Nanobody substitutions against a ribbon-helix-helix protein

The target is a ribbon-helix-helix domain-containing protein from Alphaproteobacteria.

Target sequence: MLKKHSIIIAGHASSITMEPAFWDELKKISERDGVSINQLVSVIDTDRDGNLSSAIRLFVLNDLKKRLAAD

Starting nanobody, numbered sequentially along the chain: QVQLVETGGGLVQPGGSLRLSCTASGFTFGVREMHWVRQAPGKGLEWLSSIYGIAGYYSYADSVKGRFTISRDNAKNTLYLQMNSLQPDDTAVYFCARDSIGGTGGKLKYWGQGTQVTVSS

Predicted structure:
């Protein structure tokens, strides 16, 4: 189920739509690293190859894979 | 503009140590996944180590595990590789690299120029 989330990118209000499972993982990354959701999304938005929602899902997937592979 | 600049290479005797530095600019450093990769003369690229996230998730290739330590100083936008117990097989050009967000198939998108490390008697 997709949910709408408000976000600020480059000083502008925006929204994204995302499944709670991915959004909840993004929130966990934000809390773990002390980096706001807006900051994470802005970083992801800078280098993305596709739409922002897809880029966020890939970021979350990569975070999980890196944590699993960590020594 | 993304820039990565490696320093700290040189000539060292077997058993010696070196610390490589990679100074980054043009992006938000601390949240990016950073890597060290080397290329020995006449050989392909060998991935050595990665650091991910502010909390610091580290991984190492088996060939360097226990001898090399990756770290970073986010205040200085600098990535480090501490290399101990160096052997002639460690002779190579060492590169720092940054992945793209979203892991674009695991490919490293941005690279430094490299720094030469030579381990010889």
């Amino acid at each position: 189920m997709l949910k709408k989330h408000s976000i600020i990118i480059a000083g502008h209000a925006s929204s994204i739509t995302m499944e709670p499972a991915f959004w909840d993982e993004l929130k966990k990354i934000s809390e773990r690293d002390g980096v706001s959701i807006n900051q994470l999304v802005s970083v992801i938005d800078t280098d993305r190859d596709g739409n922002l929602s897809s880029a966020i899902r890939l970021f979350v997937l990569n975070d999980l894979k890196k944590r699993l592979a960590a020594d | 503009q993304v820039q990565l600049v490696e320093t700290g290479g040189g000539l060292v005797q077997p058993g010696g140590s070196l610390r490589l530095s990679c100074t980054a600019s043009g992006f938000t450093f601390g949240v990016r996944e950073m890597h060290w990769v080397r290329q020995a003369p006449g050989k392909g690229l060998e991935w050595l180590s990665s650091i991910y996230g502010i909390a610091g998730y580290y991984s190492y290739a088996d060939s360097v595990k226990g001898r090399f330590t990756i770290s970073r100083d986010n205040a200085k936008n600098t990535l480090y590789l501490q290399m101990n117990s160096l052997q002639p097989d460690d002779t190579a050009v060492y590169f720092c690299a940054r992945d793209s967000i979203g892991g674009t198939g695991g490919k490293l998108k941005y690279w430094g120029q490299g720094t030469q490390v030579t381990v010889s008697s």

All structures and effects on binding here are computed, not measured, and reflect how a structure prediction model judges the interface.

Candidate 1. Computationally, the binder carrying Ser59 to Ala in CDR2 binds less well than the starting design, which remains the incumbent. Ser59 only grazes target Ala69 and Asp71, near the end of the target chain, and the alanine form cannot be placed reliably. The lost hydroxyl may matter, but such light contacts do not explain the decline.

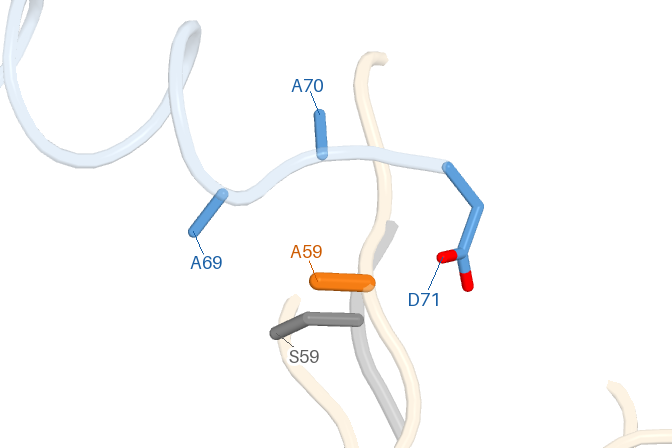
Ser59 to Ala, with the old side chain in gray, the new one in orange, and target Ala69, Ala70 and Asp71 in blue. These views use one predicted model apiece and draw its polar contacts as dashes; some don't hold up in repeat predictions, and the text doesn't count them.

Candidate 2. Glu33 to Arg in CDR1, together with Thr104 to Asn in CDR3, appears in the model to impair binding severely. Glu33 forms a salt bridge with target Lys66 and a hydrogen bond with target Asn62, whereas Thr104 hardly reaches target Asp49. The candidate has no dependable pose and is dropped. A positive charge facing Lys66 is a plausible cause, though the two substitutions are not separated.

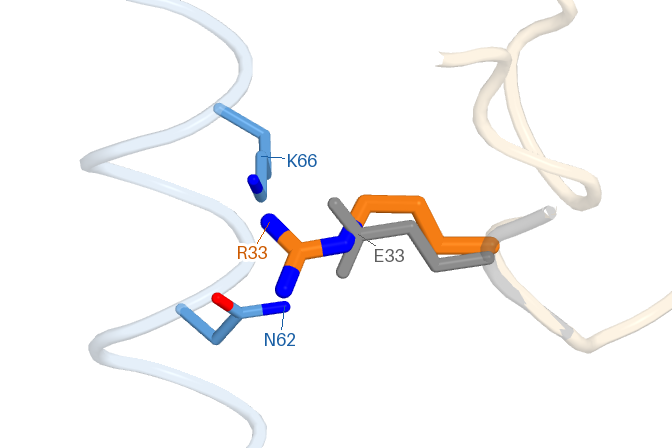
Glu33 to Arg, laid onto the earlier design's pose, with target Asn62 and Lys66.

Candidate 3. Between the incumbent and the variant with Ile54 to Pro in CDR2, the better predicted binder is the variant. Both side chains rest against target Asp33. Elsewhere, binder Asp99 gains a salt bridge with target Lys66, binder Arg32 stops packing against target Val43, and binder Glu33 loses its hydrogen bond to target Asn62. Proline restricts the backbone and may hold CDR2 in a useful shape. Pro54 is carried forward.

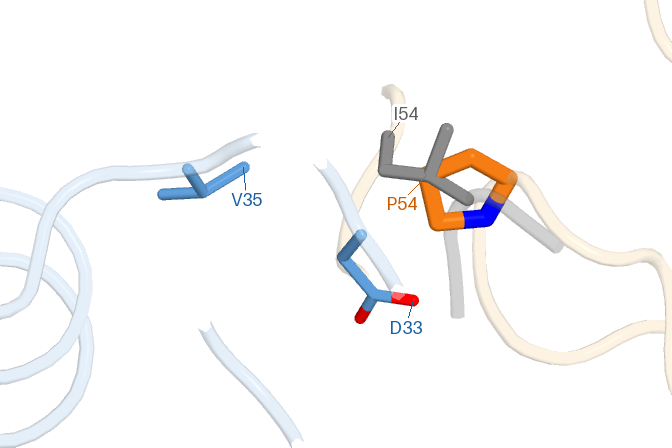
Ile54 to Pro, with target Asp33 and Val35.

Candidate 4. Ser59 to Arg in CDR2 is expected to improve binding. In the incumbent, the serine makes a hydrogen bond to the backbone of target Ala69. Arginine instead lies against target Ala69 and Ala70, and binder Ile101 gains contact with target Val43. The longer side chain probably covers more of the target's tail, and its charge may suit the acidic end of that chain. Arg59 joins the incumbent.

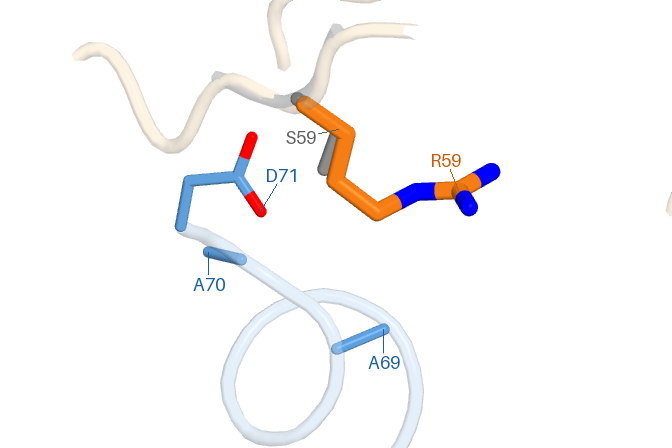
Ser59 to Arg, with target Ala69, Ala70 and Asp71.

Candidate 5. The form with Asp99 to Ser and Gly102 to Ile, both in CDR3, is predicted to perform better against the target than the incumbent. Position 99 gives up its salt bridge with target Lys66, and the serine merely brushes target Asp47. Gly102 scarcely reaches target Ala55 and Leu58, whereas isoleucine settles against both and against Phe59. Covering this hydrophobic helix face plausibly outweighs the lost charge pair, although neither substitution is tested alone. Both are kept.

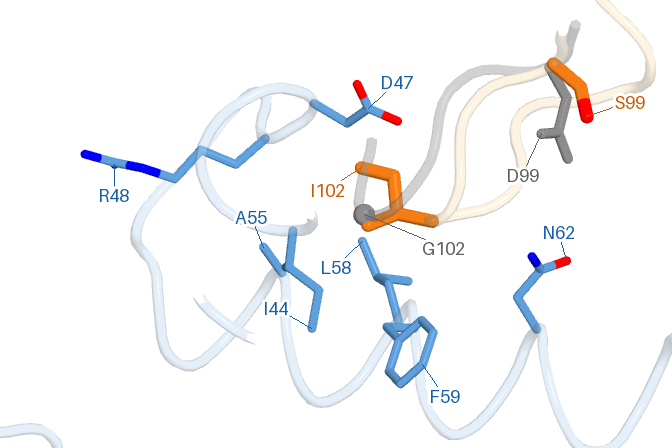
Gly102 to Ile and Asp99 to Ser, with target Ile44, Asp47, Arg48, Ala55, Leu58, Phe59 and Asn62.

Candidate 6. With Arg32 to Tyr in CDR1 and Tyr52 to Met in CDR2, predicted affinity is lower than the incumbent's. At binder position 32, contact with target Val43 replaces a hydrogen bond to target Thr46 and a salt bridge with Asp47. Met52 touches target Arg32, Asp63, Lys66 and Arg67 but lacks the tyrosine's hydrogen bond to Asp63. Both changes trade polar bonds for packing, which may suit this charged surface poorly. Neither is kept.

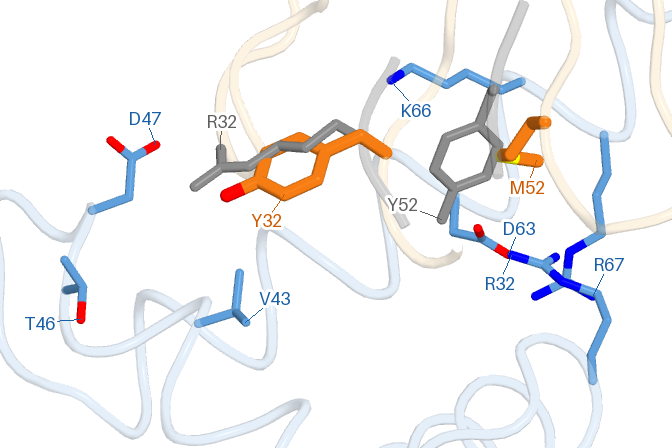
Tyr52 to Met and Arg32 to Tyr, with the target's Arg32, Val43, Thr46, Asp47, Asp63, Lys66 and Arg67.

Candidate 7. Computationally, the binder carrying Ile102 to Arg in CDR3 binds far less well than the incumbent. The isoleucine's contacts with target Ala55, Leu58 and Phe59 give way to contact with target Asp49, and binder Ile101 loses target Ile44. Reaching an acidic loop residue apparently cannot make up for leaving the hydrophobic patch. Ile102 stays.

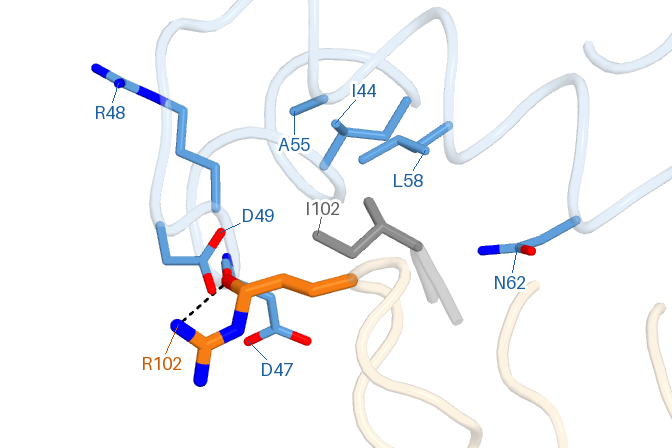
Ile102 to Arg, with target Ile44, Asp47, Arg48, Asp49, Ala55, Leu58 and Asn62.

Candidate 8. Arg32 to Tyr in CDR1, paired with Ile102 to Pro in CDR3, appears in the model to impair binding greatly. Tyr32 meets target Val43 and hydrogen-bonds to Asp47, but cannot form the salt bridge. Pro102 retains target Phe59 while moving from Ala55 and Leu58 to Val43, Ile44 and Asp47. Binder Arg59 also comes close to the like-charged target Lys66. A reshaped CDR3 and poorer charge pairing may both contribute, and the incumbent stands.

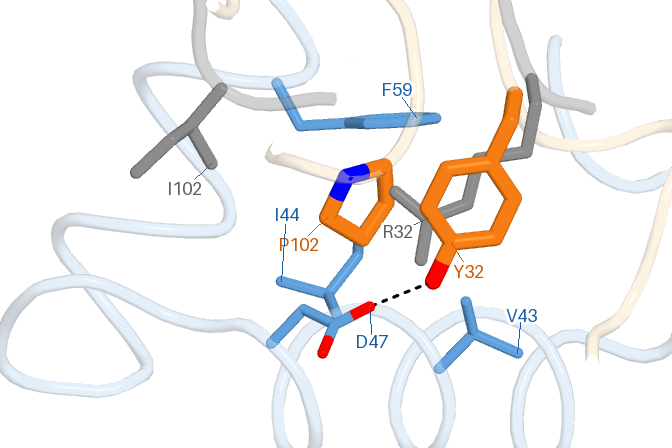
Ile102 to Pro and Arg32 to Tyr, with the old binder laid onto the new pose beside target Val43, Ile44, Asp47 and Phe59.

Candidate 9. Of the incumbent and the variant with Pro54 to Glu in CDR2, the better predicted binder is the incumbent, by a wide margin. Glutamate keeps the contact with target Asp33 and adds a hydrogen bond to it through its own backbone. In CDR3, however, Ile101 loses target Ile44 and Ile102 loses target Phe59. Placing two acids together, or loosening CDR2, may shift the whole binder. Pro54 is retained.

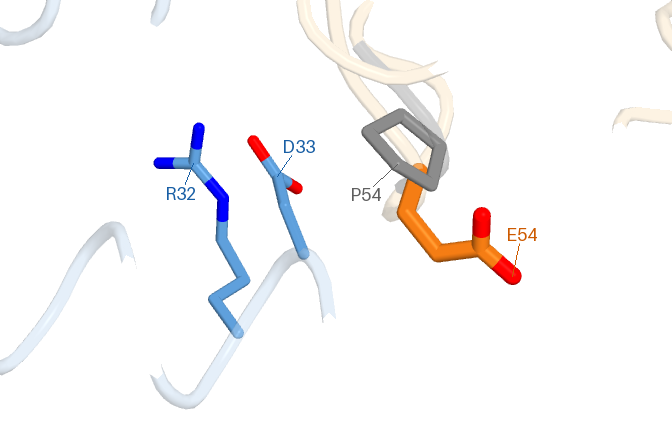
Pro54 to Glu, with target Arg32 and Asp33.

Candidate 10. Tyr57 to Arg in CDR2 is expected to weaken binding sharply. The tyrosine lies against target Arg32, Arg67 and Ala70, while the arginine form gives no trustworthy arrangement. An aromatic ring sits comfortably beside arginines, and another positive charge there is probably repelled. The incumbent keeps Tyr57.

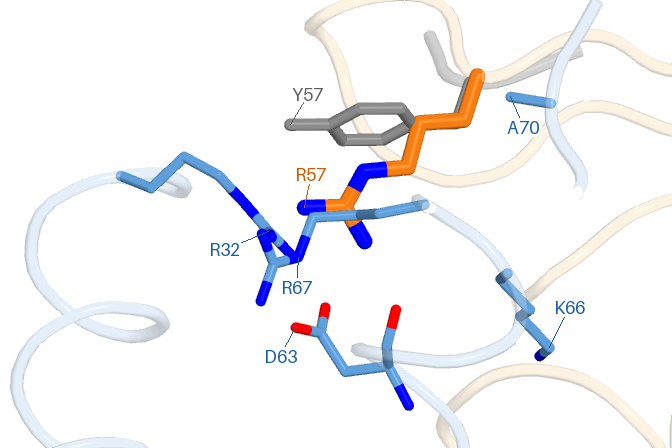
Tyr57 to Arg, laid onto the earlier design's pose, with target Arg32, Asp63, Lys66, Arg67 and Ala70.

Candidate 11. For Arg32 to Lys in CDR1 with Gly103 to Pro in CDR3, computed affinity is much lower than the incumbent's. Lysine preserves the salt bridge with target Asp47 and touches Val43, but loses the hydrogen bond to Thr46. Pro103 presses against target Leu58 and Asn62, where glycine only skims Asn62, and binder Ile102 loses target Phe59. Either the missing hydrogen bond or a stiffer CDR3 could be responsible. Both substitutions are discarded.

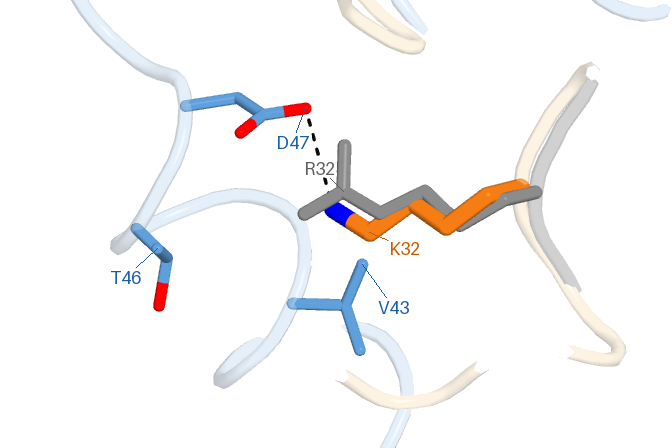
Binder Arg32 to Lys, with target Val43, Thr46 and Asp47.

Candidate 12. The form with Arg59 to Glu in CDR2 is predicted to perform far worse against the target than the incumbent. Arginine lies along target Ala69 and Ala70, whereas the glutamate form cannot be positioned with confidence. Repulsion from nearby target Asp71 would fit the order at this position, with arginine ahead of the small neutral residues and glutamate heavily penalized. Arg59 stays.

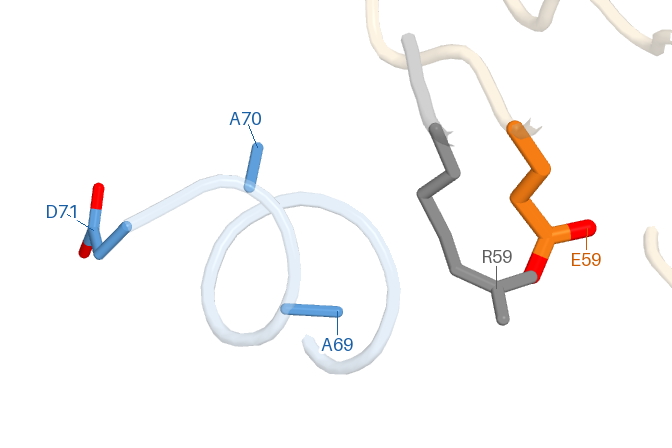
Arg59 to Glu, with target Ala69, Ala70 and Asp71.

Candidate 13. Computationally, the binder carrying Ile101 to Gln in CDR3 compares unfavorably with the incumbent. Isoleucine nestles among target Val43, Ile44, Asp47 and Phe59. Glutamine keeps only Asp47 of these, forming hydrogen bonds to its backbone and to target Asp49. Binder Ile102 shifts onto target Val43 and Ile44 at the expense of Ala55 and Leu58, and binder Arg98 loses its salt bridge with target Asp47. The new polar bonds seem not to repay these losses, and Ile101 is retained.

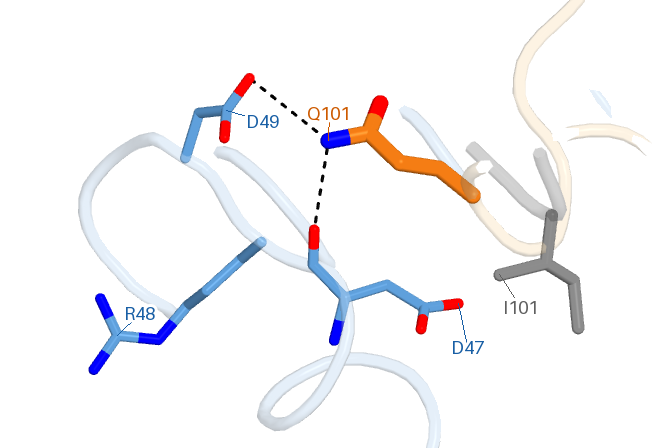
Ile101 to Gln, with the old binder laid onto the new pose beside target Asp47, Arg48 and Asp49.

Candidate 14. Gly103 to His in CDR3 appears in the model to have little effect on binding. Like glycine, histidine makes only glancing contact with target Asn62, and it also brushes Asp49. Binder Ile102 exchanges target Leu58 for Asp47. Position 103 seems to have room for a larger side chain without profiting from this one, and the incumbent is unchanged.

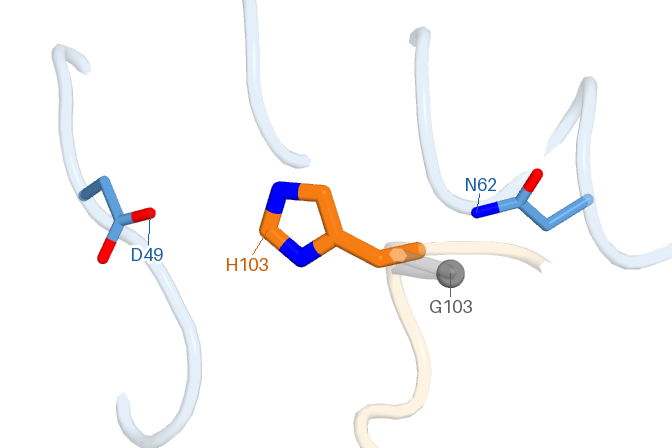
Gly103 to His, with target Asp49 and Asn62.

Candidate 15. Between the incumbent and the CDR3 variant with Ser100 to His and Ile102 to Leu, the better predicted binder is the incumbent. Serine hardly engages the target, while histidine leans on target Asp47 and hydrogen-bonds to its backbone. Leu102 keeps target Ala55 and Phe59 and bonds to Asn62 through its own backbone, but misses Leu58. Binder Ile101 also loses target Ile44. Either substitution may disturb the hydrophobic fit, and neither is kept.

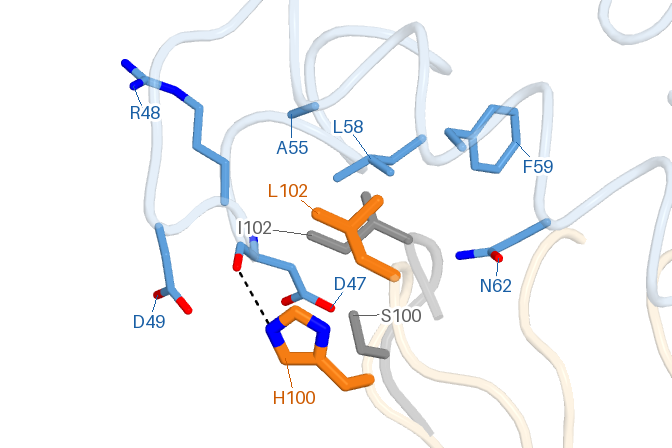
Ile102 to Leu and Ser100 to His, with target Asp47, Arg48, Asp49, Ala55, Leu58, Phe59 and Asn62.

Candidate 16. Tyr57 to Arg in CDR2, combined with Ser99 to Gly in CDR3, is expected to weaken binding greatly. Tyr57 contacts target Arg32, Arg67 and Ala70, Ser99 only grazes target Asp47, and no reliable pose emerges once they are replaced. Candidate 10 suggests that Arg57 is enough to cause such a drop, which leaves the glycine's effect unknown. The incumbent stands.

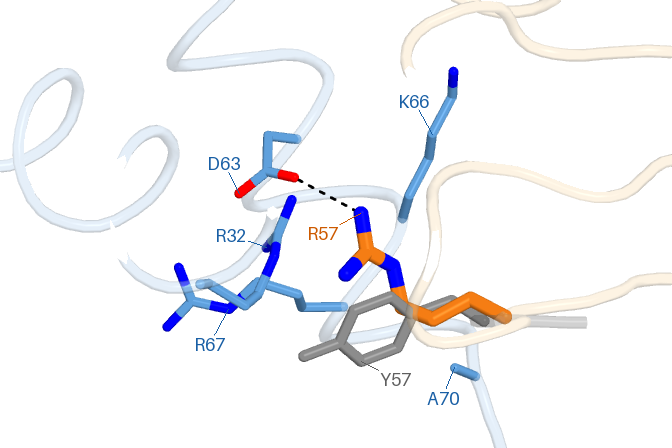
Tyr57 to Arg, with target Arg32, Asp63, Lys66, Arg67 and Ala70.

The best design overall is candidate 5, which carries Ile54 to Pro, Ser59 to Arg, Asp99 to Ser and Gly102 to Ile. It is predicted to bind far better than the starting design, and its interface is modelled with confidence.

Final sequence: QVQLVETGGGLVQPGGSLRLSCTASGFTFGVREMHWVRQAPGKGLEWLSSIYGPAGYYRYADSVKGRFTISRDNAKNTLYLQMNSLQPDDTAVYFCARSSIIGTGGKLKYWGQGTQVTVSS

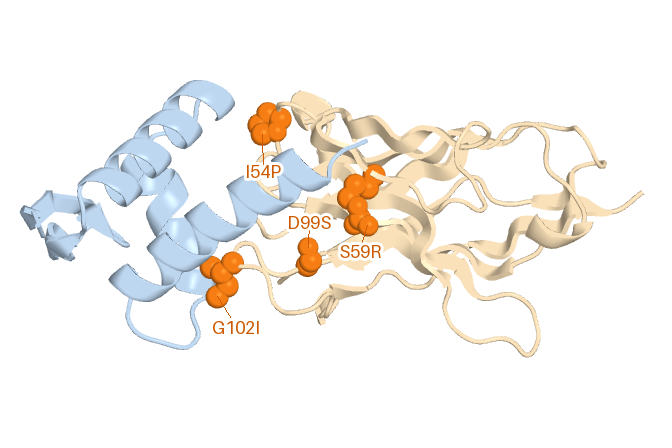
The final complex, with the target in pale blue, the binder in pale orange and the side chains that differ from the start as orange spheres.

The predictions favor a binder that covers the target's hydrophobic helical patch with branched aliphatic side chains in CDR3: Ile101 against target Val43, Ile44 and Phe59, and Ile102 against target Ala55, Leu58 and Phe59. Around that patch, they favor matched charges and hydrogen bonds. Binder Arg32 and Arg98 pair with target Asp47, binder Glu33 with target Lys66, and binder Tyr52 with target Asp63, although no single substitution tests these residues.

In CDR2, the predictions favor a rigid proline at 54 beside target Asp33, an aromatic tyrosine at 57 against target Arg32 and Arg67, and a long, positive arginine at 59 along the target's tail. In the model, the backbones of binder Tyr58 and Tyr60 and the side chain of framework Lys65 hold that tail at target Asp71.

The predictions disfavor charges that match nearby target residues, such as glutamate at binder positions 54 or 59 and arginine at 57. They also disfavor giving up hydrophobic packing for polar contact, as with glutamine at 101 or arginine at 102.